The target was the phosphohistidine phosphatase SixA from Pseudomonadota.

Target sequence: MQRIFWRHAQAAWAANDLERPLTEVGRLQAQAAADWLKDQDIDFPLYTSEARRAQETGRYYAEPKQKLSGLNPDGNIAAVYAALAQIQDETAVIVGHLPWLGKIVGEFLEKPSGYIEVNTAEIFWLEQKDGIWQLKGHFAG

Starting minibinder sequence: MNDLEELKKKYSKEISLEQFEGLLEKFPNPDSPSVAKELFDSFVNFKKTGEIEIPEFFSKSEKEKNKEAMKEVVKLK

Here is the predicted structure of the unmutated complex.
């Protein structure tokens, strides 16, 4: 099983949080991250939160197969795990948000803190082998 | 309703309008409303105690940018 976790790129402020667009810098970040995914010959189905910034980030790579409200910003960790469990694909790219994205990756990789620091547009490519998650690839953002 | 107006109203007793606008201009864009609230709470605590504590989930560079922004904005009236 493979899961690619991708923090959304830099976003602007907007009156409605879910409608916040990417900044100009964010668009450059998202394009660079998407180019990296393509250079790895990745063609995994894309999942995002409902937030515009997550969808815009992911769209540099592909159209979202599904938008999952459980991945939304400020979702609790139980809702995030439930949303991830709905993904039936063997491989997936998932665009999400801090703090939950750093916690999920940190827990999967069994980091001592239970958490990792993640930059905007940063990518963590995880693979599960023999019940153990390992870092297979990384794009720093 | 306007998430920015709700945030502004929430902190209106503790953060001046000029400081609020300065934080919006200078903070890196937070991932969510709760992350924004933590940054504003951190700024309020900084005004009260002189200590800056940025949420640990930010990268080192984001933490430094947030600290720099708070130090600049606190000087506004």
């Amino acid at each position: 099983m493979q899961r690619i976790f991708w923090r959304h790129a830099q976003a602007a402020w907007a009156a409605n949080d879910l409608e916040r667009p990417l900044t100009e810098v964010g668009r450059l970040q998202a394009q660079a991250a998407a180019d990296w995914l393509k250079d790895q010959d990745i063609d995994f189905p894309l999942y995002t939160s409902e937030a515009r910034r997550a969808q815009e980030t992911g769209r540099y790579y592909a159209e979202p197969k599904q938008k999952l409200s459980g991945l939304n910003p400020d979702g609790n960790i139980a809702a995030v795990y439930a949303a991830l469990a709905q993904i039936q694909d063997e491989t997936a790219v998932i665009v999400g948000h801090l703090p939950w994205l750093g916690k999920i990756v940190g827990e999967f990789l069994e980091k001592p803190s239970g958490y990792i620091e993640v930059n905007t547009a940063e990518i963590f490519w995880l693979e599960q082998k023999d019940g153990i998650w390992q870092l297979k690839g990384h794009f720093a953002g | 309703m306007n998430d920015l107006e709700e945030l502004k109203k929430k902190y209106s007793k503790e953060i001046s309008l000029e400081q609020f606008e300065g934080l919006l201009e200078k903070f890196p864009n937070p991932d969510s409303p709760s992350v924004a609230k933590e940054l504003f709470d951190s700024f309020v605590n900084f005004k009260k105690t002189g200590e800056i504590e940025i949420p640990e989930f930010f990268s080192k560079s984001e933490k430094e940018k947030n600290k720099e922004a708070m130090k600049e904005v606190v000087k506004l009236k």

Every structure and binding outcome described here was predicted by computation rather than measured.

Round 1 introduced Leu4→Tyr in the binder's first helix and Phe58→Ile in a loop, and the binder was predicted to hold the target about as tightly as before. Leu4 had rested against the target's Trp13 and Ala14, whereas tyrosine only grazed Ala14 and Ala15. Position 58 stayed at the fringe of target Glu117 with either side chain. The starting design remained the running best.

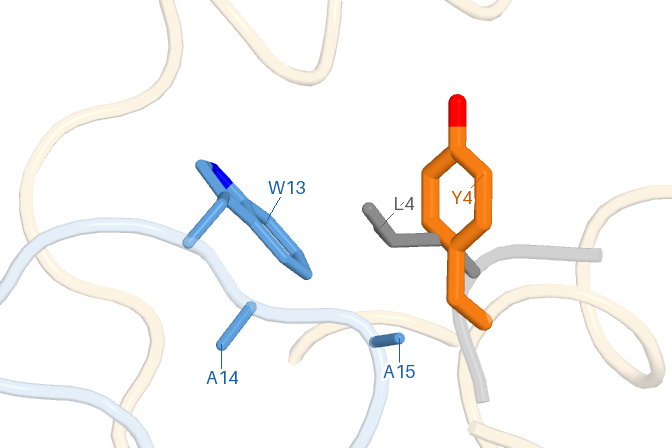
Leu4→Tyr beside target Trp13, Ala14 and Ala15, with the old side chain in gray, the new one in orange and target residues in blue. Only one of the repeated predictions is pictured each time, with dashes for its possible hydrogen bonds; the description keeps to bonds found in a majority of the models.

Following Asn2→Ser in round 2, the complex showed improved predicted binding. Both side chains at this N-terminal loop position lay against target Ala15, so the differences were next door. The binder's Asp3 gained packing and a backbone hydrogen bond with target Asn16, and Leu4 shifted from target Ala14 to Ala15. The smaller serine may have let this segment settle more closely along the target loop. The variant became the running best.

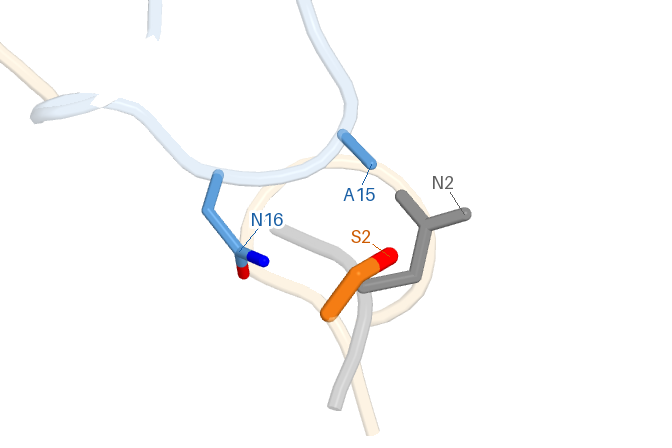
Asn2→Ser with target Ala15 and Asn16.

Round 3 paired Ser32→Val, in the loop before helix 3, with Ser61→Tyr in helix 4, and the prediction was strongly unfavorable. No reliable binding arrangement emerged. Ser32 had touched target Pro73 and hydrogen-bonded to Asp74, while Ser61 had only brushed target Asn119. Valine has no hydroxyl to offer and tyrosine needs much more room, but either could have been responsible. Both were discarded.

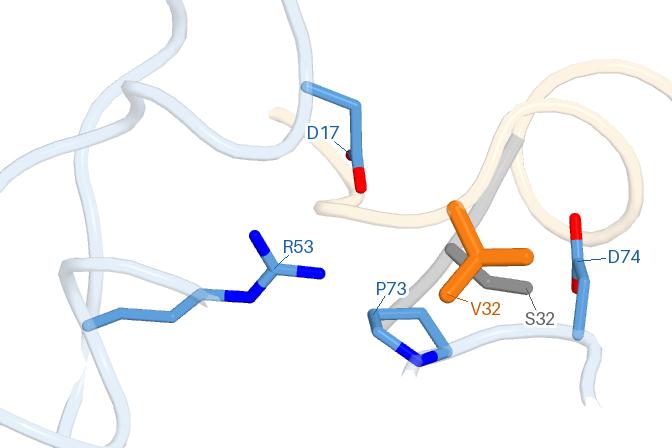
Ser32→Val, with the variant laid onto the earlier design's pose, among target Asp17, Arg53, Pro73 and Asp74.

In round 4, the effect of the loop substitutions Asp3→Gly and Phe27→Tyr on predicted binding was severely detrimental. The variant could not be placed on the target with confidence and was dropped. Asp3 had hydrogen-bonded along target Ala15, Asn16 and Asp17, and Phe27 had skimmed target Trp13. Glycine may have made the N-terminus too flexible, although the added tyrosine hydroxyl could not be ruled out.

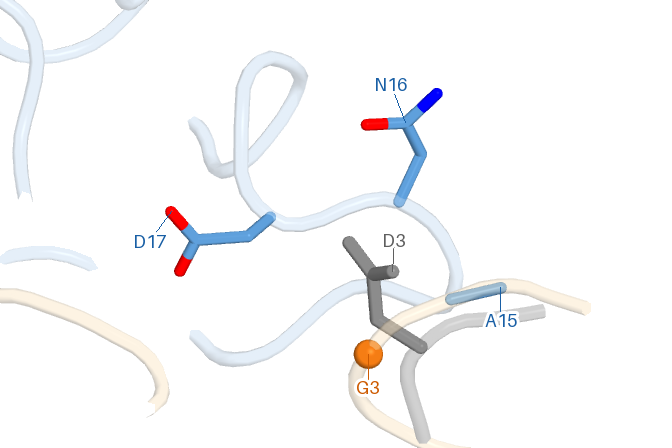
Asp3→Gly beside target Ala15, Asn16 and Asp17.

With Leu4→Ile in place in round 5, the target was predicted to be engaged worse than by the running best. Isoleucine touched target Ala14 and Ala15 but lacked leucine's contact with Trp13 and its backbone hydrogen bond to Ala15. The binder's Asp3 also let go of target Asn16. Since tyrosine had given up Trp13 without an evident penalty, the likelier problem was that branching close to the backbone disturbed the segment's fit. Leucine stayed.

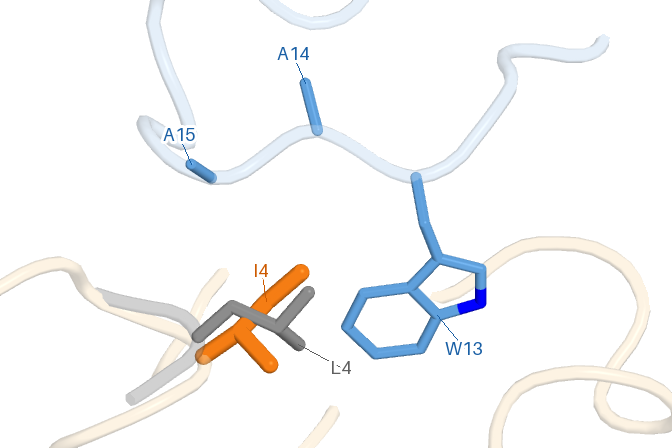
Leu4→Ile with target Trp13, Ala14 and Ala15.

Once round 6 had introduced Asn29→Glu in the loop after helix 2 and Lys63→His in helix 4, the binder was expected to bind far more loosely. It had no dependable modelled position and was set aside. Asn29 had lain over target Ala11 and Ala12, hydrogen-bonding to the Ala11 backbone, and Lys63 had formed a salt bridge with target Glu117. Histidine, being shorter and mostly uncharged, would replace lysine poorly, but the two effects could not be separated.

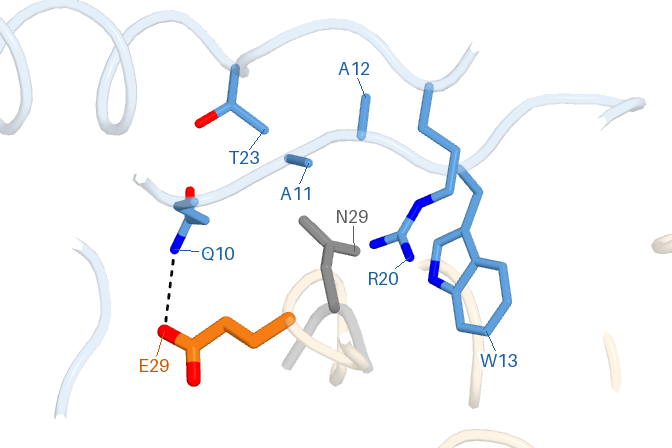
Asn29→Glu among target Gln10, Ala11, Ala12, Trp13, Arg20 and Thr23.

Following Asp3→Phe and Leu4→Thr in round 7, the complex showed impaired predicted binding. Phe3 reached target Trp13 and Asp17 and kept the backbone hydrogen bond to Ala15, but lost aspartate's hold on Asn16. Thr4 retained Trp13 while losing Ala15. The new aromatic contacts apparently did not make up for a looser fit along the target loop, and neither substitution was kept.

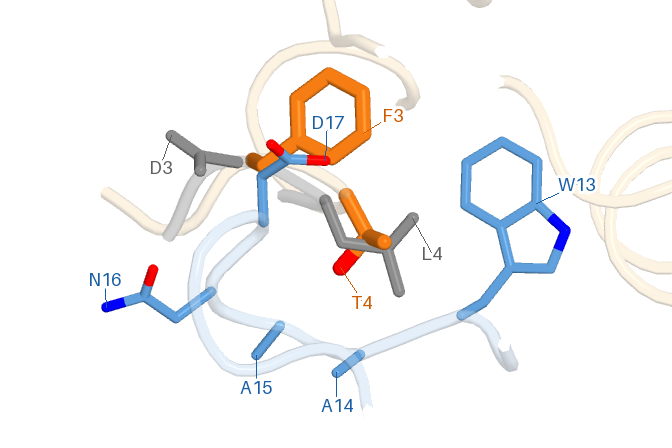
Asp3→Phe and Leu4→Thr along target residues Trp13 to Asp17.

Round 8 combined Pro33→Tyr at the start of helix 3 with Glu56→Asp in a loop, and the prediction was favorable. Proline had touched only target Asp17. Tyrosine lay against Trp13, Asp17 and Arg20 and hydrogen-bonded to the Ala14 backbone, while its own backbone bonded to Asp17. Asp56 sat against target Tyr115, which glutamate had only grazed, and the binder's Asp31 gained backbone hydrogen bonds to target His8 and Arg20.

These gains came despite losing the hydrogen bonds from Ser32 and Ser34 to target Asp74 and the salt bridge from Lys63 to target Glu117. A ring with a polar tip seemed well suited to this mixed surface, though its contribution was not isolated. Both substitutions entered the running best.

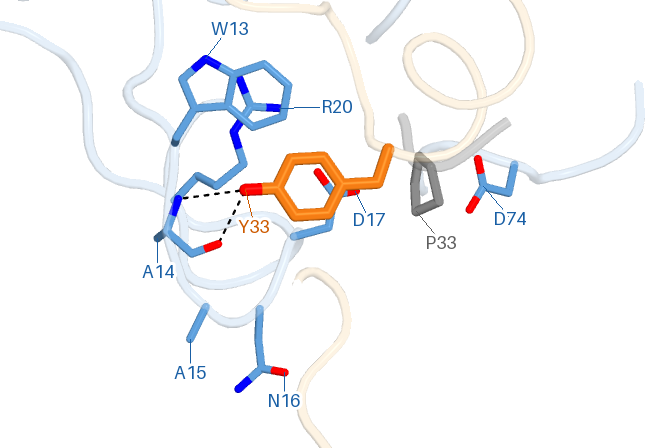
Pro33→Tyr with target residues Trp13 to Asp17, Arg20 and Asp74.

In round 9, the effect of Ser34→Lys and Val35→Gln, both in helix 3, on predicted binding was strongly detrimental. Serine had been at the edge of target Asp74, and lysine found no lasting partner. Gln35 hydrogen-bonded to the backbone of target Leu98, which valine had merely brushed. Meanwhile, the binder's Asp31 lost its packing against target Arg7 and its backbone bonds to His8 and Arg20. The new bond may have come at the expense of a better-placed network, and the pair was rejected.

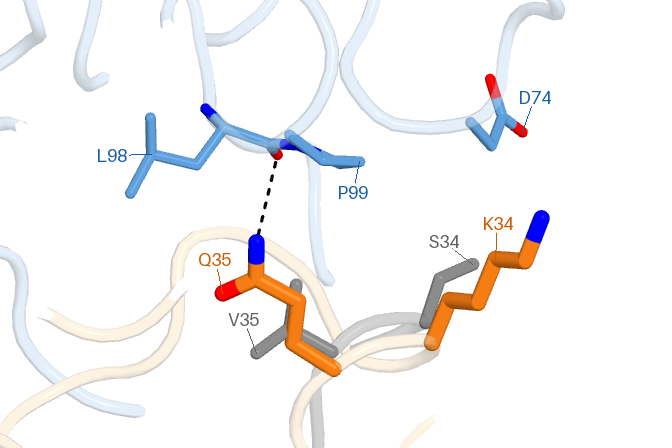
Val35→Gln and Ser34→Lys near target Asp74, Leu98 and Pro99.

With the loop substitutions Asp31→Thr and Asp56→Glu in place in round 10, modelled engagement was worse than with the running best. Asp31 had formed a salt bridge with target Arg7 and hydrogen bonds to His8, Arg20, Arg53 and Leu98, besides touching His97. Threonine kept only the backbone bond to Arg53 and packing on Leu98, and Glu56 drew away from target Tyr115. A pocket lined with arginines and histidines suits a negative charge, so losing the carboxylate at position 31 was the likelier cause. Both aspartates stayed.

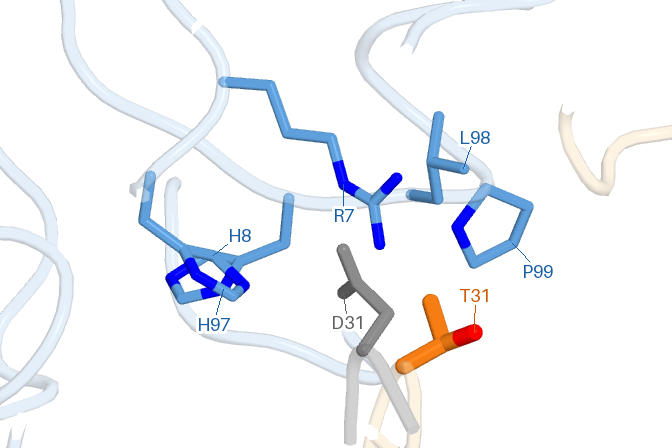
Asp31→Thr among target Arg7, His8, His97, Leu98 and Pro99.

Once round 11 had brought in Ser2→Lys and Ser59→Gly, both in loops, the binder was predicted to bind more loosely. Lys2 traded serine's contact with target Ala15 for a backbone bond to Asp17, and the binder's Asp3 lost its links to Ala15 and Asn16. Gly59, lacking a side chain, only skirted target Glu117, against which serine had rested. Either loss could have mattered, and the running best was unchanged.

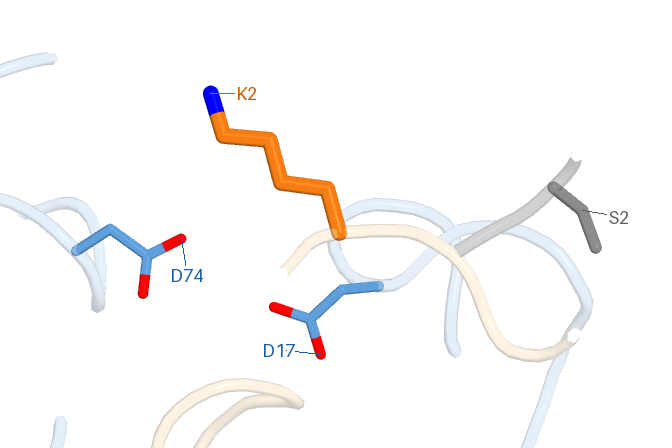
Ser2→Lys, with the old binder laid onto the new pose, near target Asp17 and Asp74.

Following Leu4→Ser and Asn29→Glu in round 12, the complex showed weaker predicted binding. Ser4 maintained its contacts with target Ala15 but no longer reached Trp13. Glu29 lay across target Gln10, Ala11 and Ala12 without asparagine's hydrogen bond to the Ala11 backbone, which a carboxylate cannot donate. Unlike round 6, this variant still had a defined position, so glutamate did not always prevent docking in the model. The pair was not carried forward.

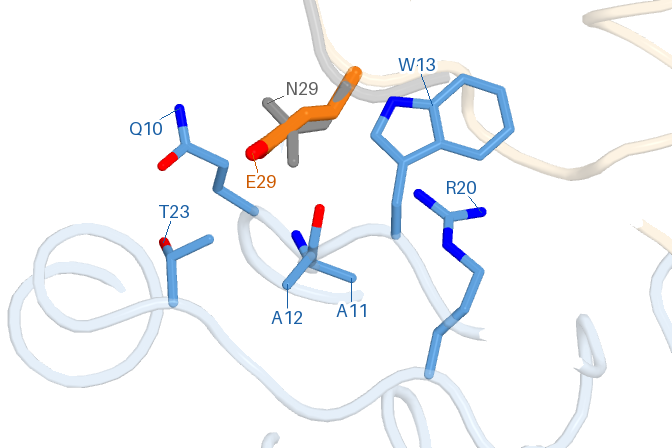
Asn29→Glu with target Gln10, Ala11, Ala12, Trp13, Arg20 and Thr23.

Round 13 tried Leu4→Trp together with Tyr33→Phe, and the prediction was highly unfavorable. No trustworthy complex was obtained, and both were dropped. Leu4 and Tyr33 had each leaned on target Trp13. Tryptophan may have crowded that shared surface, while phenylalanine lacked the hydroxyl needed to hydrogen-bond with the target's Ala14 backbone.

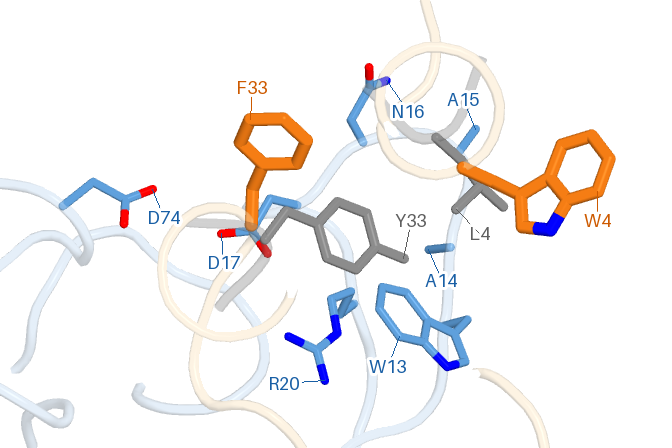
Tyr33→Phe and Leu4→Trp with target residues Trp13 to Asp17, Arg20 and Asp74.

In round 14, the effect of Ser34→Lys alone on predicted binding was detrimental. Like serine, lysine made only glancing contact with target Asp74, so a nearby opposite charge did not guarantee a salt bridge. The contacts did not explain the decline. It was smaller than in round 9, suggesting that Val35→Gln had added to the damage there. Serine was retained.

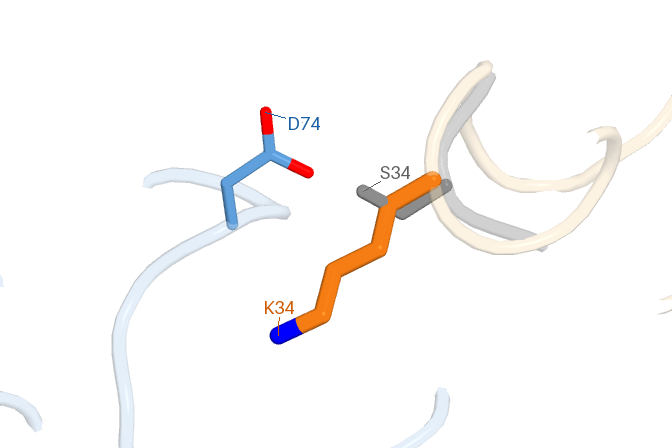
Ser34→Lys beside target Asp74.

With Asp3→Ser and Ser59→Glu in place in round 15, predicted engagement was far worse than with the running best. Glu59 exchanged serine's contact with target Glu117 for a salt bridge to Arg7, packing on Asn119 and hydrogen bonds to Thr120. However, Ser3 lost aspartate's hydrogen bonds, binder residues 2 and 4 stopped resting on target Ala15, and Asn29 lost its bond to target Ala11. Attractive new contacts in one region seemed to accompany a poorer fit overall, and the variant was discarded.

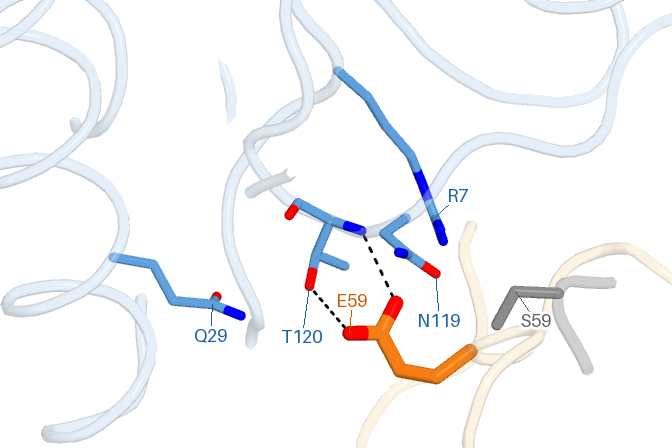
Ser59→Glu, with the old binder laid onto the new pose, among target Arg7, Gln29, Asn119 and Thr120.

Once round 16 had introduced the loop substitutions Ser32→Gln and Phe57→Leu, the binder was expected to bind much more loosely. Its placement became uncertain, and neither was kept. Ser32 had sat against target Pro73, and Phe57 against target Pro99. Along with round 3, this suggested little room beside Asp31 for anything larger than serine, although the lost aromatic ring was also a possible cause.

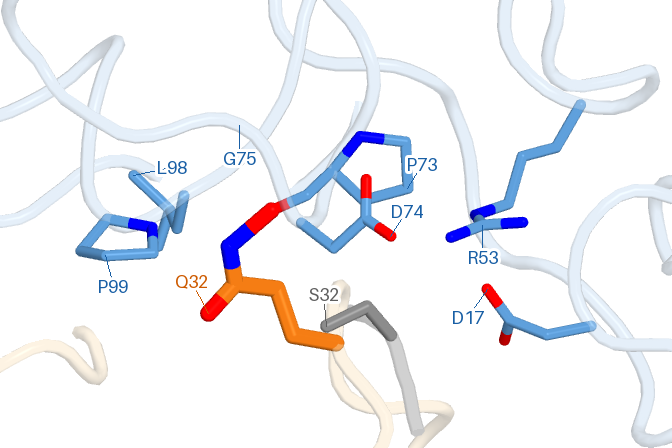
Ser32→Gln among target Asp17, Arg53, Pro73, Asp74, Gly75, Leu98 and Pro99.

Following Tyr33→Leu and Phe57→Tyr in round 17, the complex showed reduced predicted binding. Leu33 still touched target Asp17 and gained a backbone bond to Asp74, but gave up Trp13, Arg20 and the hydrogen bonds to Ala14 and Asp17. Tyr57 added target Leu98 to the existing Pro99 contact. Leucine probably could not replace tyrosine's flat ring and polar tip, and the running best stood.

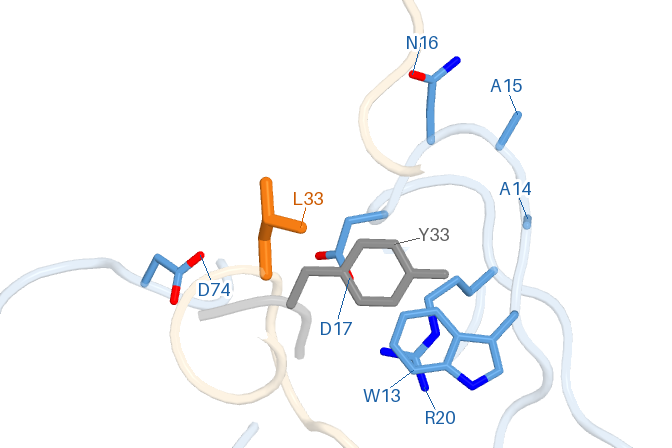
Tyr33→Leu with target residues Trp13 to Asp17, Arg20 and Asp74.

Round 18 joined Pro30→Trp, in the loop before helix 3, to Tyr33→Asn, and the prediction was very unfavorable. The model gave no credible docking, and the pair was rejected. Pro30 had rested on target Trp13, with its backbone hydrogen-bonded to Arg20. Replacing a compact, rigid residue with a bulky one could have distorted the loop, while asparagine was probably too short to span the surface that Tyr33 covered.

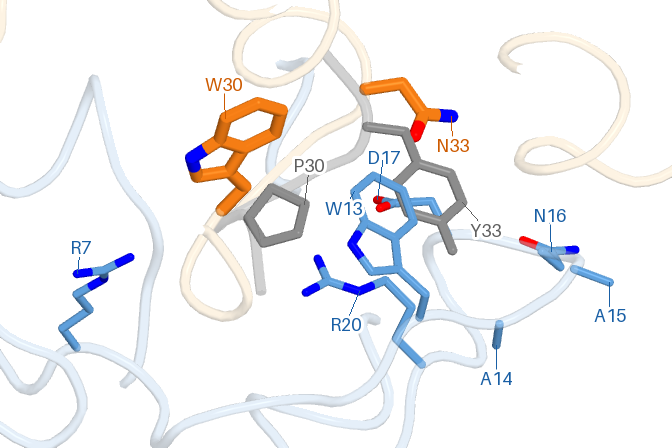
Tyr33→Asn and Pro30→Trp with target Arg7, residues Trp13 to Asp17, and Arg20.

In round 19, the effect of Asp3→Thr and Asn29→Phe on predicted binding was strongly favorable. Asn29 had touched target Gln10 and Ala11. Phenylalanine gave up the hydrogen bond to Ala11 but extended the contact to Ala12, Trp13 and Thr23. Thr3 kept only the packing against target Asn16, while the binder's Ser2 gained a backbone bond to target Asp17. Covering a largely nonpolar patch with a ring plausibly drove the gain, though neither substitution was tested alone. The hydrogen bonds of Asp3 and Asn29 were evidently dispensable in this combination, which became the running best.

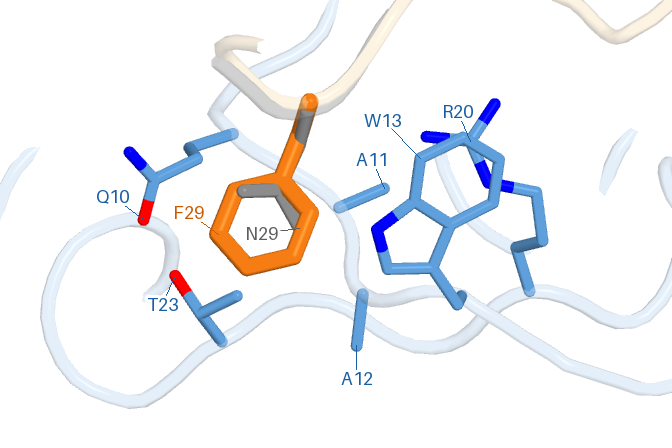
Asn29→Phe among target Gln10, Ala11, Ala12, Trp13, Arg20 and Thr23.

That design was the best overall, carrying Asn2→Ser, Asp3→Thr, Asn29→Phe, Pro33→Tyr and Glu56→Asp. It had a confidently modelled interface and was predicted to bind far better than the starting design.

Final minibinder sequence: MSTLEELKKKYSKEISLEQFEGLLEKFPFPDSYSVAKELFDSFVNFKKTGEIEIPDFFSKSEKEKNKEAMKEVVKLK

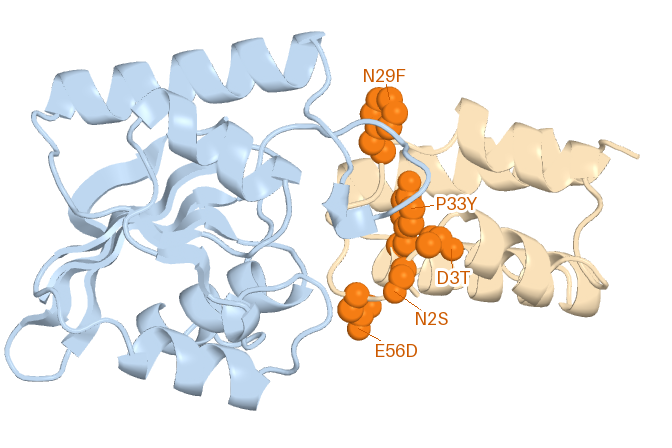
The whole final complex, with the target in pale blue, the binder in pale orange and side chains that differ from the start as orange spheres.

Taken together, the predictions favored a binder that surrounded the target's Trp13 and placed a carboxylate in its Arg7–His8 pocket. Leu4, Leu24, Phe29, Pro30 and Tyr33 of the binder enclosed Trp13. Position 29 did best with a hydrophobic ring, and position 33 with an aromatic ring able to donate a hydrogen bond. Asp31 filled the pocket, and Glu62 also formed a salt bridge with target Arg7.

Around this core, the predictions favored small polar residues at binder positions 2 and 3, with the N-terminal backbone bonded along target Ala15 and Asp17. The best design also kept serine at 32 and 34, and used Asp56, Phe57, Ser59 and Lys60 to meet target Pro99, Tyr115 and Glu117.

The clearest substitutions to avoid were isoleucine at position 4 and lysine at position 34, each predicted to weaken binding on its own. Paired substitutions argued more tentatively against removing Asp31's charge, enlarging Pro30 or Ser32, replacing Tyr33 or putting glutamate at position 29. A new hydrogen bond or salt bridge was not enough to improve the prediction when the fit around the core suffered.